# Side-chain replacements in a nanobody directed at a Microcystis protein

A glutamate on a helix near the target's C terminus meets four binder side chains at once, on a surface where acidic and aliphatic residues intermingle. The target is a polyketide synthase-like phosphopantetheine-binding domain-containing protein from Microcystis aeruginosa, and the binder is a 112-residue nanobody. Every structure and binding outcome described here comes from computation rather than experiment.

Target sequence: MESFQLSPNGKVDRKVLPIPDKNPLSLTENYVAPRTAIEEVLAVIWAEILEVERVGIEDDFFLLGGHSLKAIQLISKIRQTLEIEISVRQLFNHSTISQLTQVMIKLVGNEGLLNEIAVTVQEISQLSPEEVQALLSQS

Starting nanobody: EVQLVESGGGLVQAGGSLRLSCVASGIDVSLRSMAWYRQPPGNERDWVATIVGSRQLYADSVKGRFTVSRDNAKNTLYLQMNSLEPEDTATYYCWDRRDDIWGQGTLVTVSS

Folding the sequences together gives this model.
Amino acid sequence: MESFQLSPNGKVDRKVLPIPDKNPLSLTENYVAPRTAIEEVLAVIWAEILEVERVGIEDDFFLLGGHSLKAIQLISKIRQTLEIEISVRQLFNHSTISQLTQVMIKLVGNEGLLNEIAVTVQEISQLSPEEVQALLSQS
Amino acid sequence: EVQLVESGGGLVQAGGSLRLSCVASGIDVSLRSMAWYRQPPGNERDWVATIVGSRQLYADSVKGRFTVSRDNAKNTLYLQMNSLEPEDTATYYCWDRRDDIWGQGTLVTVSS
Repeated sequence: MESFQLSPNGKVDRKVLPIPDKNPLSLTENYVAPRTAIEEVLAVIWAEILEVERVGIEDDFFLLGGHSLKAIQLISKIRQTLEIEISVRQLFNHSTISQLTQVMIKLVGNEGLLNEIAVTVQEISQLSPEEVQALLSQS
Repeated sequence: EVQLVESGGGLVQAGGSLRLSCVASGIDVSLRSMAWYRQPPGNERDWVATIVGSRQLYADSVKGRFTVSRDNAKNTLYLQMNSLEPEDTATYYCWDRRDDIWGQGTLVTVSS
């Protein structure tokens, strides 16, 4: 939701104000959890870049506080993590995880293959500290 | 059910080479992060090598001498061990990270 209605007392009681959907609960009710491995990977990357606790697949990158520098960081992280090139223009035009996933399916050519890449990324996140050190020194 | 069976261990002289195999059933090796560990006699199990996606990772003690690979058609993980040293003497284990499954191990003895 684009805006919230807060009274000067800042403590709008939902029982007293039958105004639809502009409070923090509306944002929680609009959360759509990741459904696939690629959506989970992207949600982690987005949350890290945006410095938020979680990101739903229909949440708009720019409405969550994304701006030009963070967009460049996001694209760089996607390339580093998934080895997939996304342009700034593609992100601006496809600014939710759900929308960007569709772009990535086209770039990879196969939804199944994209999700296999995402599963591999998730398994890398489970490496021991020793394995991680080896990964970083060999990259 | 997932099953891992190692083979290829044996007695070899220092400087020699040996290739270990880990045949998997119940999983697709190409889709797994798998690893080799080794347990020297009387010691704890040490990490040797990991394969994940297209990457091969090695402990410093074996880097440049050992190569981890897989043959997807045979559903088999390999460990090629070159320039073996007496310190490489151990039971070698194959491990599937996702299901936390270990093989039975294969003994490698390197004599001086």

Numbering is sequential along each chain and follows no antibody scheme. Each variant is compared with its parent, the best design up to that point.

(1) R97K replaces a CDR3 arginine that lies against target Q126 and L127 and forms a salt bridge with that glutamate, E131. The variant's engagement with the target is predicted to fade. No reliable pose emerges, but since lysine keeps the charge, the reach or hydrogen-bonding geometry of arginine probably matters.

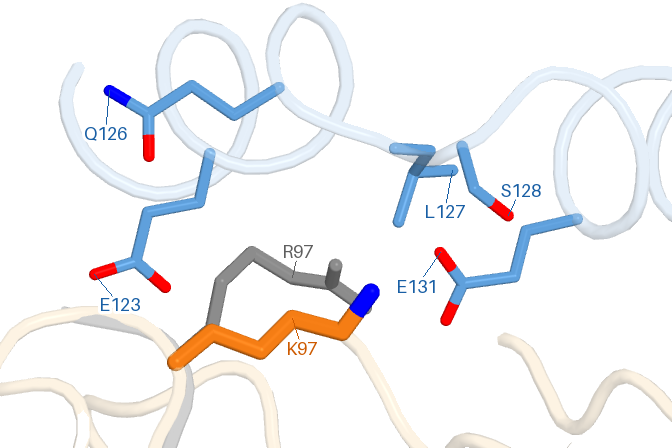
R97K overlaid on the parent's pose near target Q126, L127 and E131, with the old side chain gray, the new one orange and target residues blue. Here and below, any dashes link polar atoms that lie close in one sampled model; the text goes by what most predictions agree on, which may be fewer bonds.

(2) S30E/V52F alters a CDR1 serine with no lasting contact and a CDR2 valine that rests on target I124. In this variant, the modelled interaction is roughly preserved, and the parent stays. Binder E30 finds no partner, while F52 reaches target L127 as well as I124, without evident net benefit.

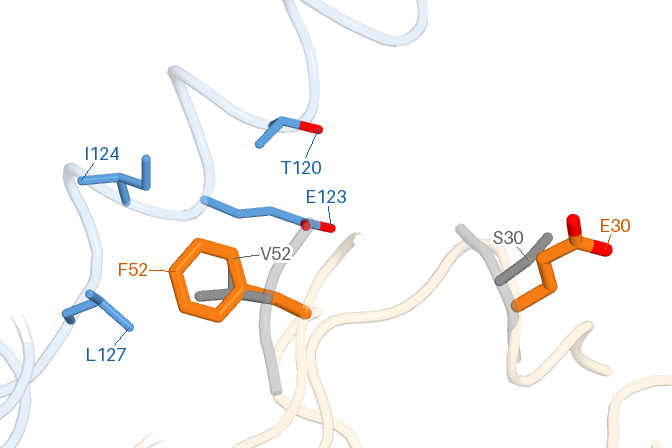
S30E/V52F with target T120, E123, I124 and L127.

(3) R97P exchanges the arginine paired with target E131 for proline. Applied to the parent, it strongly disfavors predicted binding. The nanobody cannot be placed with confidence, plausibly because proline both forfeits the salt bridge and constrains the CDR3 backbone.

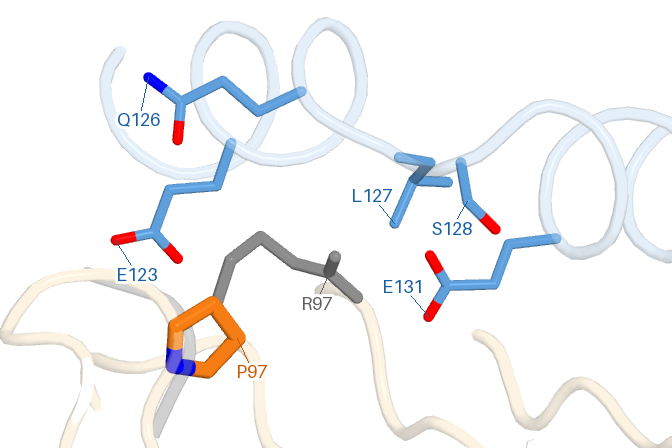
R97P on the parent's pose, beside target Q126, L127 and E131.

(4) T50Y changes a CDR2 threonine that touches target E131 and hydrogen-bonds to it. Were the binder to take on T50Y, the expected result would be a large loss of binding. Its contacts are unresolved, although a tyrosine ring may be too bulky for the space threonine occupies.

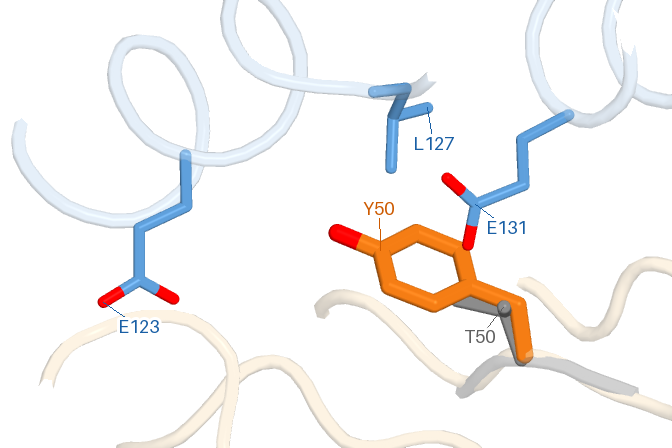
T50Y on the parent's pose, near target E123, L127 and E131.

(5) L57V/R98D shortens a CDR2 leucine lying across target E131, A134 and L135, and reverses the charge of a CDR3 arginine paired with target E123. It yields a binder predicted to grip the target far less firmly than the parent. No dependable arrangement is found. Charge repulsion and lost packing are both plausible, and their shares cannot be separated.

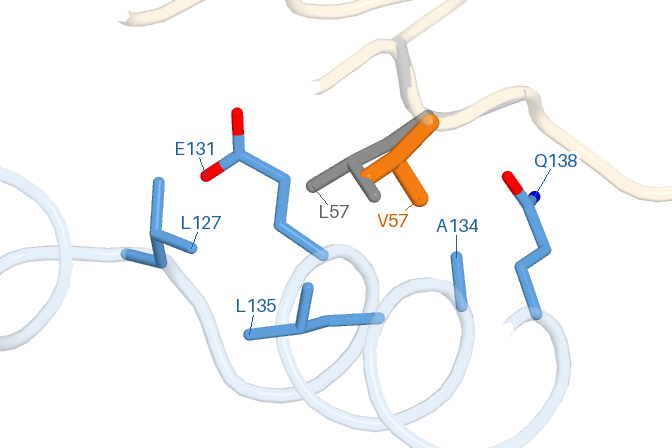
L57V on the parent's pose, with target E131, A134 and L135.

(6) L31F/V52P replaces the CDR1 leucine against target E116 and the valine against target I124. Carrying both, the binder is impaired in computed binding relative to the parent. Its placement is uncertain, and either the larger ring or a proline-stiffened CDR2 could be responsible.

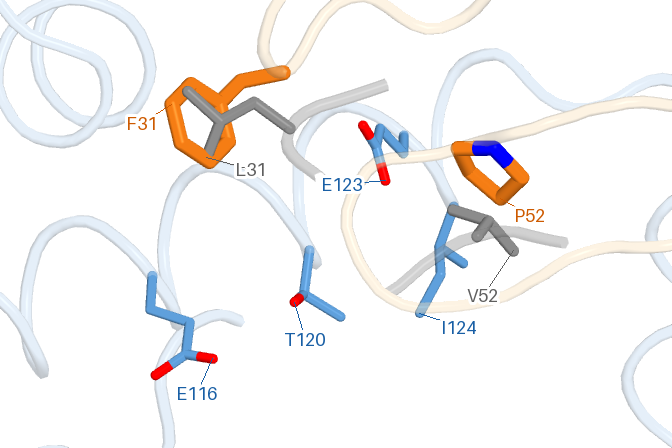
L31F/V52P with target E116, T120 and I124.

(7) S30E/G53L changes the unengaged CDR1 serine and a CDR2 glycine that only grazes target T120. Predicted engagement with the target intensifies greatly, and this variant becomes the parent. Binder L53 now packs against T120, whereas E30 still has no steady partner. Elsewhere, binder L31 gains contact with target L113 and a backbone hydrogen bond to T120, binder S54 gains a backbone hydrogen bond to target E83, and binder S33 loses its packing on target E123. Leucine probably fills vacant space and settles the neighboring loops, although G53L is never tested alone.

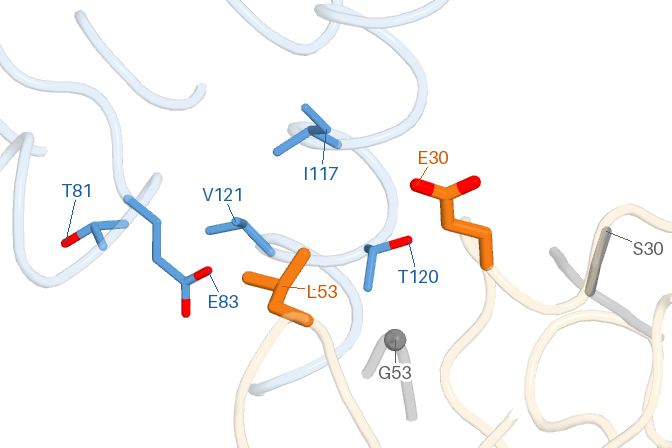
S30E/G53L with target E83, I117, T120 and V121.

(8) L31I/S33R alters the leucine now touching target L113, E116 and T120, together with a CDR1 serine that brushes T120. In this variant, the modelled interaction is severely weakened. No clear pose results; a β-branched isoleucine may fit poorly, or the long arginine may crowd the interface despite the acidic surroundings.

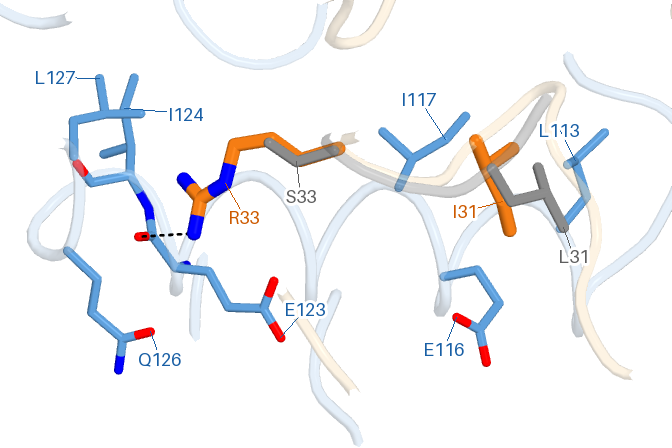
L31I/S33R with target L113, E116 and E123.

(9) V52R/L57V replaces a valine now in marginal contact with target T120 and I124, and the leucine spanning target E131, A134 and L135. Applied to the parent, the pair is computed to disfavor binding heavily, leaving no trustworthy contacts. Both variants containing L57V fare badly, which casts suspicion on it, but a charge beside nonpolar target I124 could also be costly.

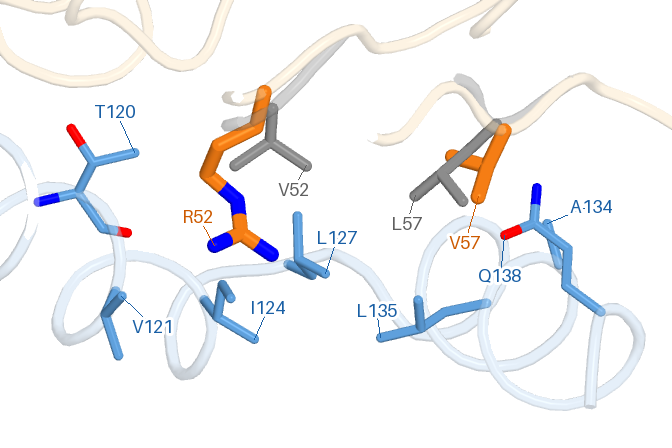
V52R/L57V on the parent's pose, near target I124, A134 and L135.

(10) R98N replaces an arginine that, in this parent, forms salt bridges with target E116 and E123, lies along V119 and E123, and hydrogen-bonds to T120. Were the binder to adopt it, a large loss of binding would be expected. The complex is poorly defined, presumably because a short, neutral amide cannot bridge two carboxylates.

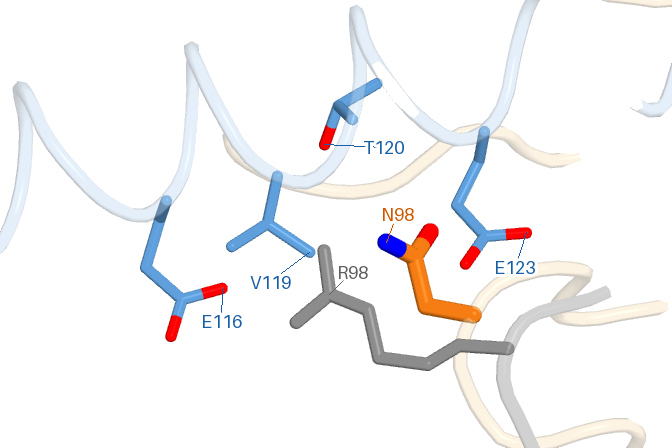
R98N with target E116, V119, T120 and E123.

(11) T50V/L57H changes the threonine hydrogen-bonded to target E131 and the leucine covering E131, A134 and L135. The resulting binder is predicted to hold the target much less firmly, and it has no settled pose. Valine lacks the bonding hydroxyl and histidine is more polar than leucine, so either could account for the decline.

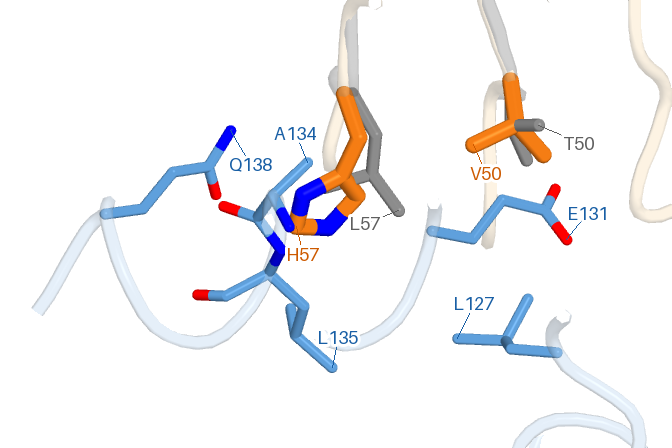
T50V/L57H on the parent's pose, beside target E131, A134 and L135.

(12) L57E puts glutamate in place of the same leucine, against target E131, A134 and L135. Carrying it, the binder is greatly impaired in modelled binding. The new contacts cannot be assigned, but a carboxylate would likely repel E131 and suit the two nonpolar residues poorly.

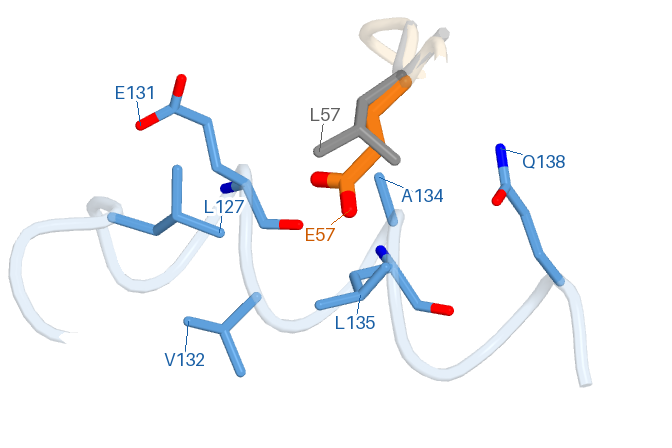
L57E on the parent's pose, with target E131, A134, L135 and Q138.

(13) V52F enlarges the valine that skims target T120 and I124. Engagement with the target is predicted to intensify, and the variant becomes the parent. Binder F52 packs against I124, while a backbone hydrogen bond between binder Q56 and target Q138 is lost. The same replacement accompanies S30E without benefit in variant 2, so its value seems to depend on binder L53, perhaps because the ring restores I124 packing that loosens in that background.

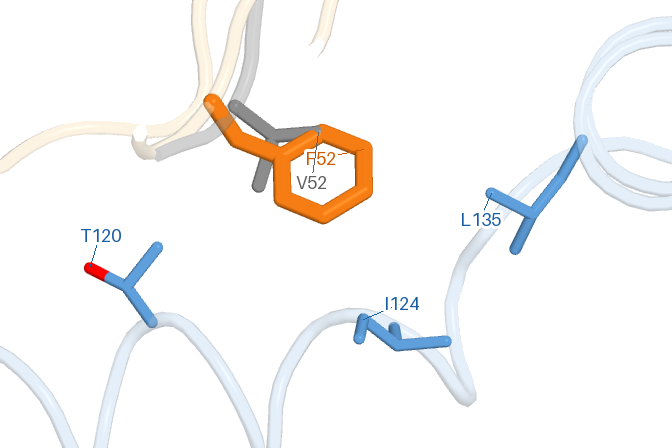
V52F with target T120, I124 and L135.

(14) R98S substitutes serine for the arginine linking target E116 and E123. In this variant, the computed interaction is sharply weakened. No convincing pose is obtained, and as with asparagine, the loss of both charge and reach is the probable cause.

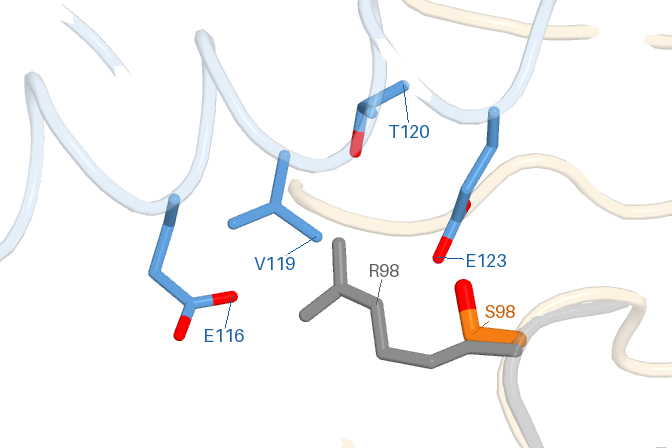
R98S on the parent's pose, near target E116, T120 and E123.

(15) R97N/R98N replaces both CDR3 arginines, the first bonded to target E131 and the Q126 backbone, the second to target E116, T120 and E123. Applied to the parent, it strongly disfavors predicted binding. The binder's position is indeterminate, consistent with the removal of its salt bridges.

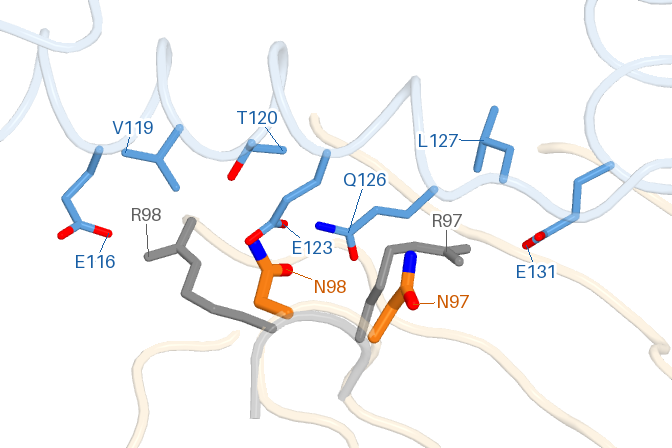
R97N/R98N on the parent's pose, with target E116, E123, Q126 and E131.

The best design overall is variant 13, which carries S30E/V52F/G53L. It has a confidently modelled interface and is predicted to bind far better than the starting nanobody.

Final sequence: EVQLVESGGGLVQAGGSLRLSCVASGIDVELRSMAWYRQPPGNERDWVATIFLSRQLYADSVKGRFTVSRDNAKNTLYLQMNSLEPEDTATYYCWDRRDDIWGQGTLVTVSS

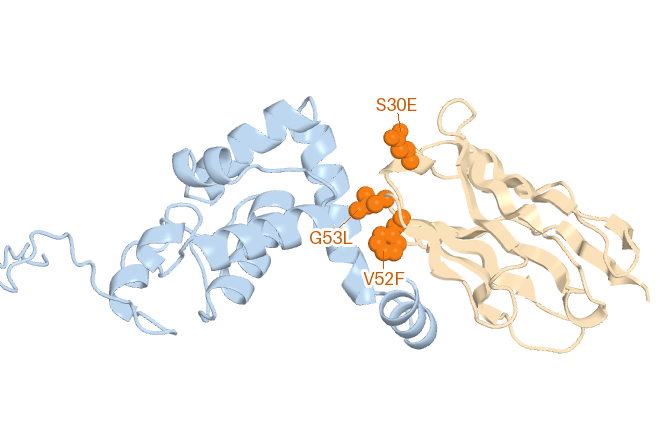
The final complex, with the target pale blue, the binder pale orange and the side chains of S30E/V52F/G53L as orange spheres.

The predictions favor a binder that meets this target's glutamates with arginines and its nonpolar patches with hydrophobic side chains. Binder R97 and the small hydroxyl-bearing T50 engage target E131, while binder R98 spans target E116 and E123. Leucines suit binder position 31, against target L113 and E116, and position 57, against target A134 and L135. Leucine at 53, scored only alongside E30, covers target E83 and T120, and in its presence phenylalanine at 52 is preferred against target I124. Binder W47, S54, Y58 and K63 add contacts whose importance is untested. The predictions discourage replacing either arginine, even with lysine at 97, and placing a bulky ring at 50 or an acid at 57. The evidence against valine at 57 or changes at 31 and 33 is weaker, since it comes only from paired replacements.